A glycine in a surface helix, with no side chain to cover its backbone, marks this site on a C-type lectin domain-containing protein from Callosobruchus maculatus. The binder is a nanobody, numbered sequentially rather than by an antibody scheme. All structures and effects here are computed predictions, plausible but never measured.

Target: MKLVSIESLEKSELLVAGLTQFLGDSQSMKFWTSGKRYGNTWIWDSTGYPARYTNWGPGQPSKKGRKKTCIEAVLNITAETLKWNNMDCSVANYFICESPVHSQVHYVEP

Starting nanobody: QVQLQESGGGLVQAGGSLRLSCAGSGRTSSIIISAWFRQAPGKEREFVSSIKSSDGKTVYRDSVKGRFTIARDNAANAVYLQMNSLKPEDTAVYYCAALSRDYLVLYWGQGTQVTVSS

Backbone model:
Amino acid sequence: MKLVSIESLEKSELLVAGLTQFLGDSQSMKFWTSGKRYGNTWIWDSTGYPARYTNWGPGQPSKKGRKKTCIEAVLNITAETLKWNNMDCSVANYFICESPVHSQVHYVEP
Amino acid sequence: QVQLQESGGGLVQAGGSLRLSCAGSGRTSSIIISAWFRQAPGKEREFVSSIKSSDGKTVYRDSVKGRFTIARDNAANAVYLQMNSLKPEDTAVYYCAALSRDYLVLYWGQGTQVTVSS
């Protein structure tokens, strides 16, 4: 199991649609993704690929925070959006994981 | 924990039909949304369709609307993708996915190959 990566608008919308059923009365939710900053590049640790699709929130990613190297996704139920912030990886948060999707020869389930 | 297994892929002529199945096992009552994605060689995985467990609401990518139908059979713990009027550009490995409320895990199947010849 690895933290979820958000490689496309469509995967983002799937998560929104699913999570709105999960939250009940809540208006928002934040969760960790596998996104990490390496130098000037954002990489999904779960896949090893750079983030080509991005959906940063207003003013994000912040350039003022050496420790803000993890991508958190912020669900807004009313707006039906899933925008990203960079945050200190040590901050407590919900998280979403996903199973591996590679070929069965290379497949290892946690 | 949820396991997903796709089946029903194969080789088909353009204009033909296939029906994909995604059999779920384990804690399938925890699934809150199911989906189909596909990945052609050299391309990123793309969304095809989804269905909500709560109300059965469906979403389709524009290029498959009117040709593909997603359905869920709760008694069989299965999700289906009926693919009609297939085109060569529909050639891909098709993956089912399911988001579980248990620890908020997105499960993926291993994929089934669909090849549409012209």

The binder's CDR1 lies against the helix around target G18, while CDR3 reaches target L19 and F22 and pairs its backbone with target C97 and S99.

The first step combines S54E and L106R. Binder S54 hydrogen-bonds to target Q21; binder L106 makes backbone bonds to target C97 and S99 and touches E98. The annotation for this pair: predicted to weaken binding greatly. No reliable pose emerges, and either mutation could be responsible.

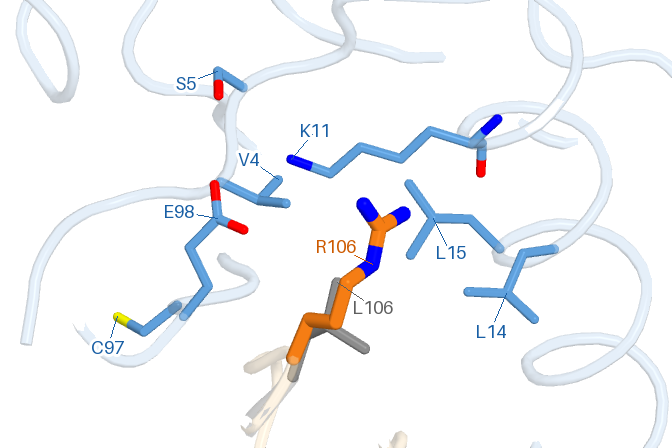
L106R overlaid on the earlier pose near target K11, L15 and E98, with the old side chain gray, the new orange and the target blue. The close-ups each come from a single predicted structure, whose polar contacts are dashed; the text goes by what most predictions agree on, which may be fewer bonds.

Next, S54E comes with V105T, changing a CDR3 valine that rests against target M1 and C97. My guess from the model is that the pair strengthens binding, and it becomes the current lead. T105 keeps both contacts, and E54 keeps only the backbone bond to Q21, so the gain is unexplained. It does make L106R the likelier culprit earlier.

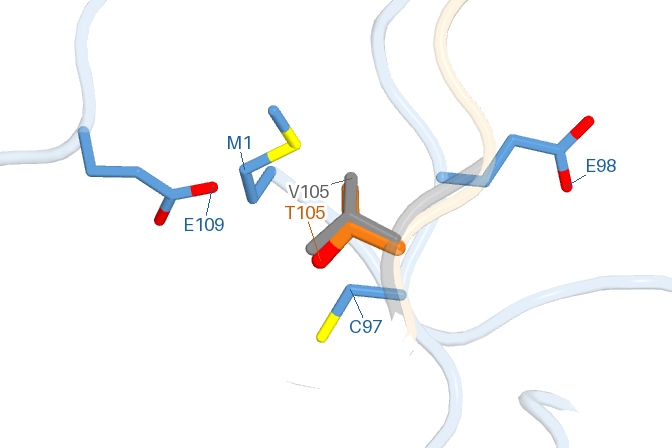
V105T beside target M1, C97 and E98.

L106Q and Y107D alter the backbone-paired leucine and its neighbor, which touches target M1. Evaluated for predicted binding, they are strongly unfavorable. The complex cannot be placed with confidence; polar side chains may unsettle this paired stretch.

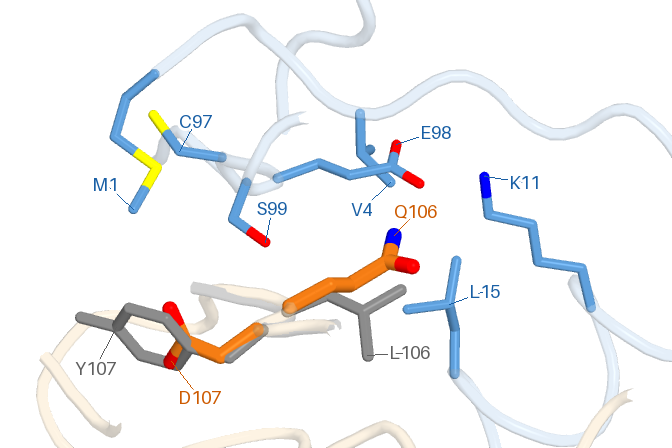
L106Q and Y107D on the earlier pose, near target M1, C97 and E98.

Y107R changes that M1-contacting tyrosine alone. I flag it as probably far looser than the current lead in the model. Arginine still reaches M1, so the contacts do not account for the drop.

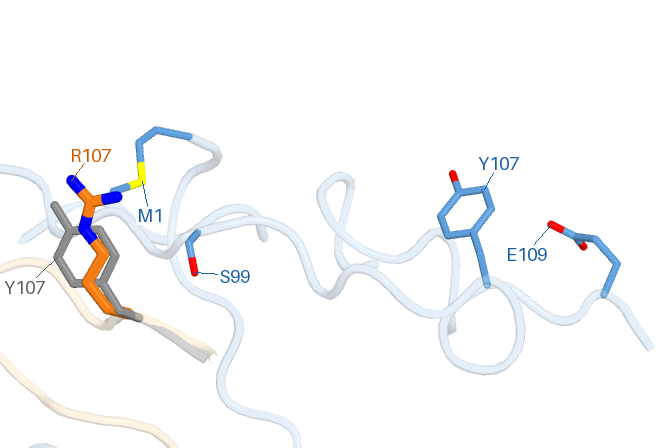
Y107R beside target M1, S99 and E109.

I32L is paired with L104E. Binder I32 touches target G18 and bonds to Q21 through its backbone; binder L104 lies against target F22 and I96 and pairs with the C97 backbone. This step is annotated as greatly weakening predicted binding. No dependable pose results. A carboxylate among nonpolar residues is a plausible cause, though I32L may contribute.

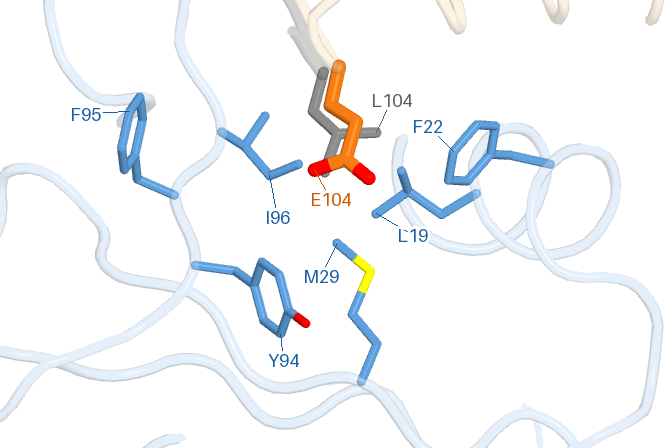
L104E among target L19, F22 and I96.

I33L swaps a CDR1 isoleucine that covers target L14, A17 and G18. My guess, on computed evidence, is that it weakens binding severely. Leucine reaches the same residues, but binder A35 loses target L14. Moving the side-chain branch may spoil a close fit to the helix.

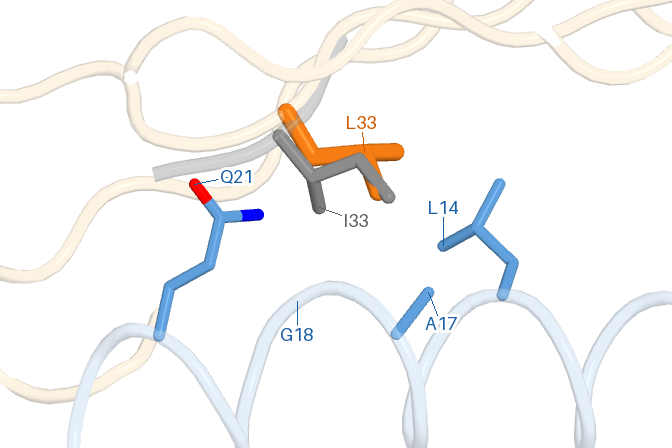
I33L against target L14, A17 and G18.

T105Y puts a ring where threonine meets target M1 and C97. The computed call is strongly unfavorable. Tyrosine adds contacts with target E98 and S99, and binder L104 gains target L19 and M29. The extra contacts do not explain the loss; perhaps the bulk shifts CDR3.

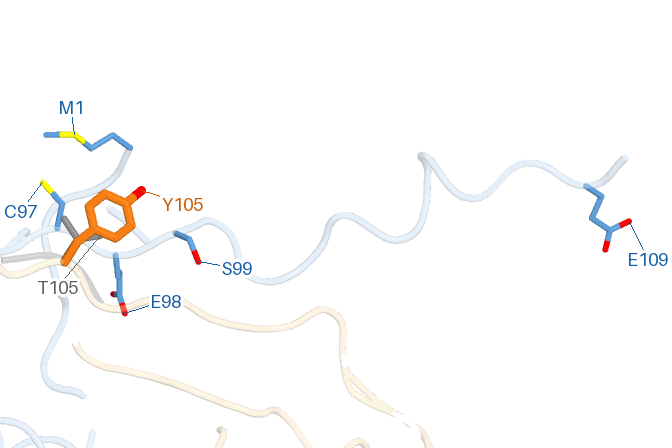
T105Y beside target M1, C97, E98 and S99.

I33Q returns to the isoleucine over target L14, A17 and G18. It is flagged as probably much looser than the current lead, by prediction. The model finds no convincing arrangement, and a long polar amide seems ill suited to this nonpolar helix face.

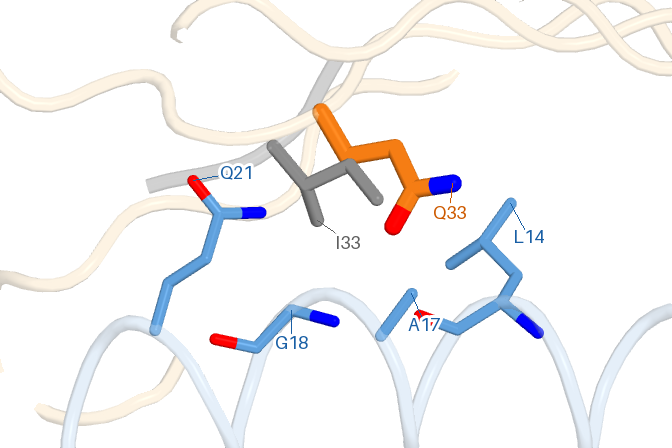
I33Q near target L14, A17 and G18.

L99F and R101L change two CDR3 residues, the first touching target G18 and L19, the second target F22. The annotation reads: expected to weaken binding, so the current lead stays. F99 adds target L15 and I96, and L101 keeps F22. Binder I32 gains Q21, but I33 loses G18 and K52 loses Q21, suggesting that the binder sits differently on the helix.

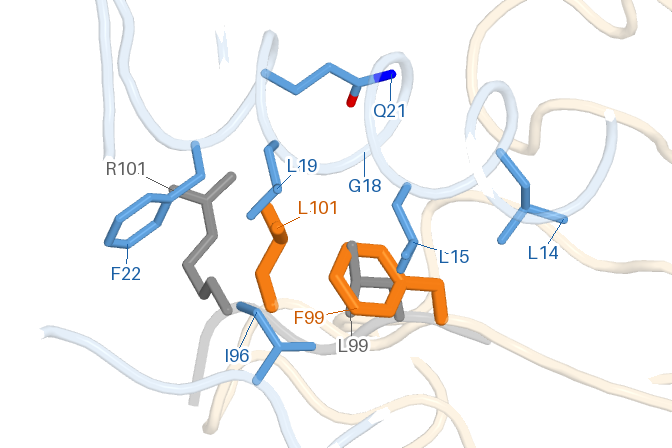
L99F and R101L near target L15, G18, L19 and F22.

I33V shortens the residue over target L14, A17 and G18, while Y103F alters a tyrosine that only grazes target F95 and C97. My guess from the prediction is that they weaken binding. V33 loses A17, and F103 remains peripheral. Reduced helix coverage may be the cost, though neither mutation is tested alone.

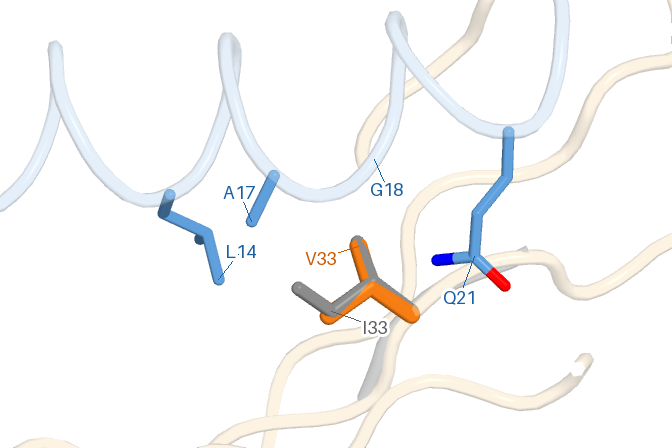
I33V against target L14, A17 and G18.

I32S replaces the isoleucine that touches target G18 and makes a backbone bond to Q21. Evaluated for modelled binding, it is strongly favorable and becomes the current lead. Serine stays against G18 and hydrogen-bonds to its backbone. Binder L104 gains target M29, while binder K52 loses Q21 and E54 loses its backbone bond there. A small hydroxyl probably suits the backbone that glycine leaves exposed.

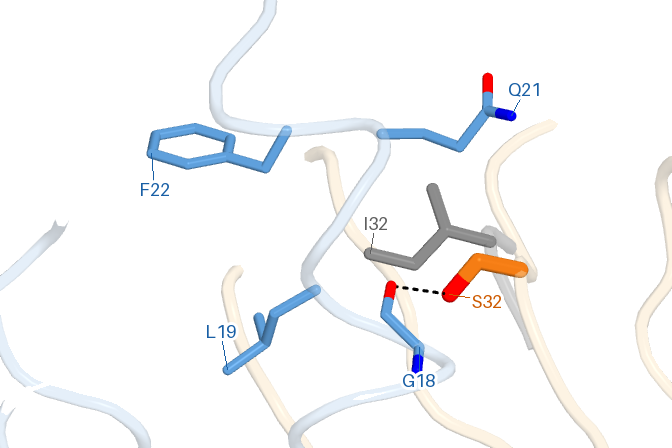
I32S beside target G18, Q21 and F22.

I33L now comes with L106T. In this background I33 touches target L14 and G18, and L106 still pairs with target C97 and S99. I flag the pair as probably far looser in predicted binding. No trustworthy pose is found. Since I33L already fares badly alone, this says little about threonine.

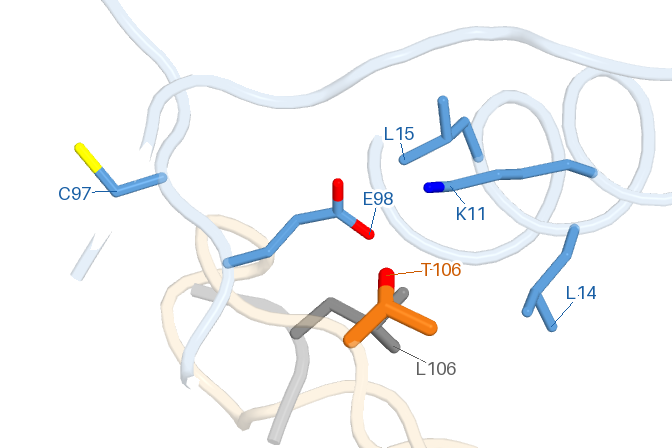
L106T near target L14, L15, C97 and E98.

L99E introduces a charge where leucine meets target G18 and L19. The annotation is a large predicted weakening. The pose becomes uncertain, probably because glutamate would shed water against a nonpolar surface with no compensating charge.

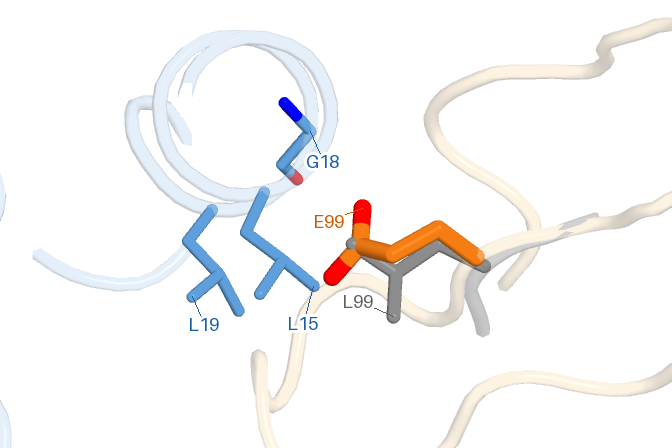
L99E overlaid on the earlier pose, by target L15, G18 and L19.

L99F is next combined with R101I. L99 touches target G18 and L19, and R101 now touches Q21 and F22. My guess, following the model, is that this strengthens binding, and it becomes the current lead. F99 adds target L15, and I101 lies against L19 and F22. Binder L104 trades target M29 and I96 for F31, and binder W108 settles against target E98. Fuller nonpolar coverage may help, but the earlier L99F step differs at both 32 and 101, so no single mutation earns the credit.

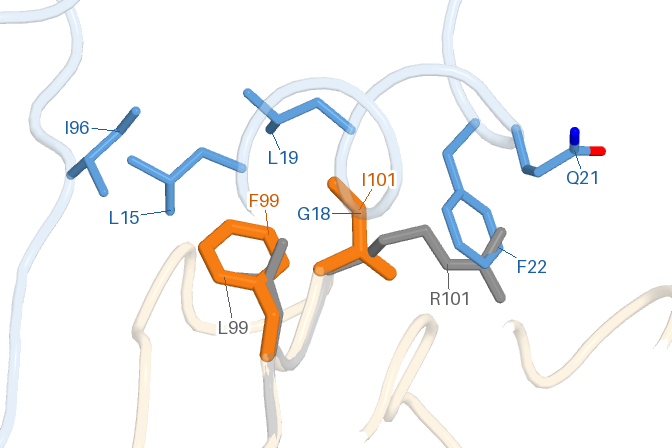
L99F and R101I against target L15, G18, L19 and F22.

F99I and L106K change the ring over target L15, G18 and L19 and the leucine paired with target C97 and S99. The call on predicted binding is strongly unfavorable. The binder has no well-defined placement; the lost ring, the added charge or both could be why.

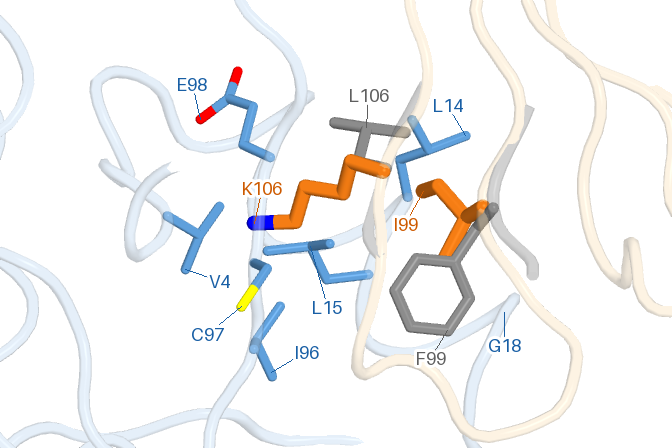
F99I and L106K on the earlier pose, near target L15, G18 and C97.

Y107D, this time alone, replaces the tyrosine against target M1. I flag it as probably indistinguishable from the current lead in the model, and it is not carried forward. Aspartate only brushes target M1 and S99. Elsewhere, binder Q1 gains M1 and F99 gains I96, while E54, I101 and L104 lose contacts and binder R45 nears the like-charged target K11. The ring appears dispensable, pointing toward L106Q in the earlier pairing, although the background differs.

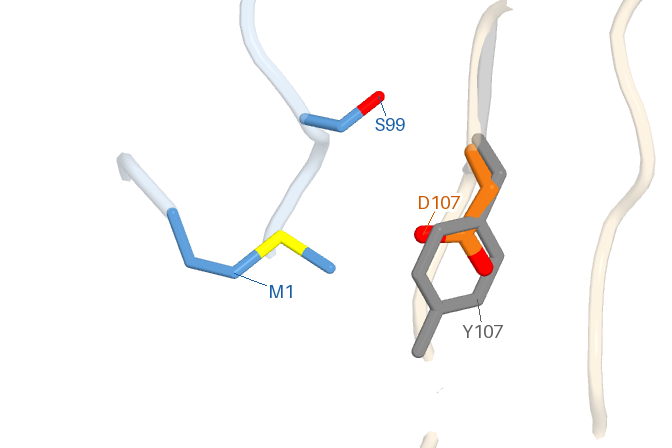
Y107D beside target M1 and S99.

The best design carries I32S, S54E, L99F, R101I and V105T. It is predicted to bind far better than the start, with a confidently modelled interface.

Final nanobody: QVQLQESGGGLVQAGGSLRLSCAGSGRTSSISISAWFRQAPGKEREFVSSIKSEDGKTVYRDSVKGRFTIARDNAANAVYLQMNSLKPEDTAVYYCAAFSIDYLTLYWGQGTQVTVSS

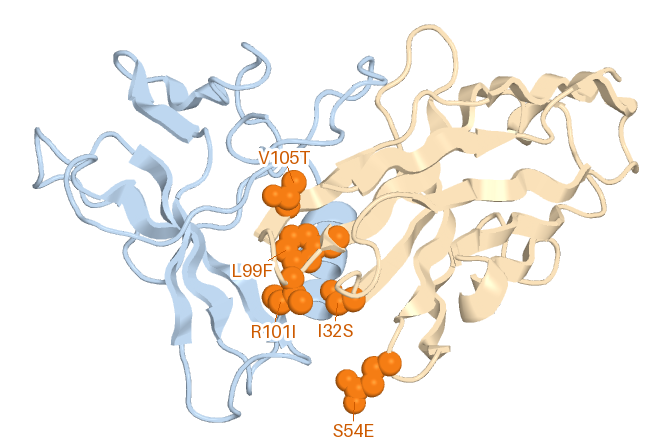
The final complex, target pale blue and binder pale orange, with side chains that differ from the start as orange spheres.

The predictions favor a binder that fits closely around target G18. The clearest single gain is a small hydroxyl at binder 32, bonding to that glycine's backbone. Beside it, binder 33 does best as isoleucine; leucine and glutamine fare badly. The nonpolar patch of target L15, L19 and F22 suits phenylalanine at 99 and isoleucine at 101, taken together and alongside S32.

They also favor preserving the backbone pairing of binder L104 and L106 with target C97 and S99, with binder W108 bonding to target E98 and S99. Keep both leucines, since every variant changing either is predicted far worse, though always with a second mutation present. Binder 105 suits a compact side chain such as threonine rather than tyrosine. Avoid glutamate at 99 and probably at 104, and arginine at 107, where aspartate is tolerated.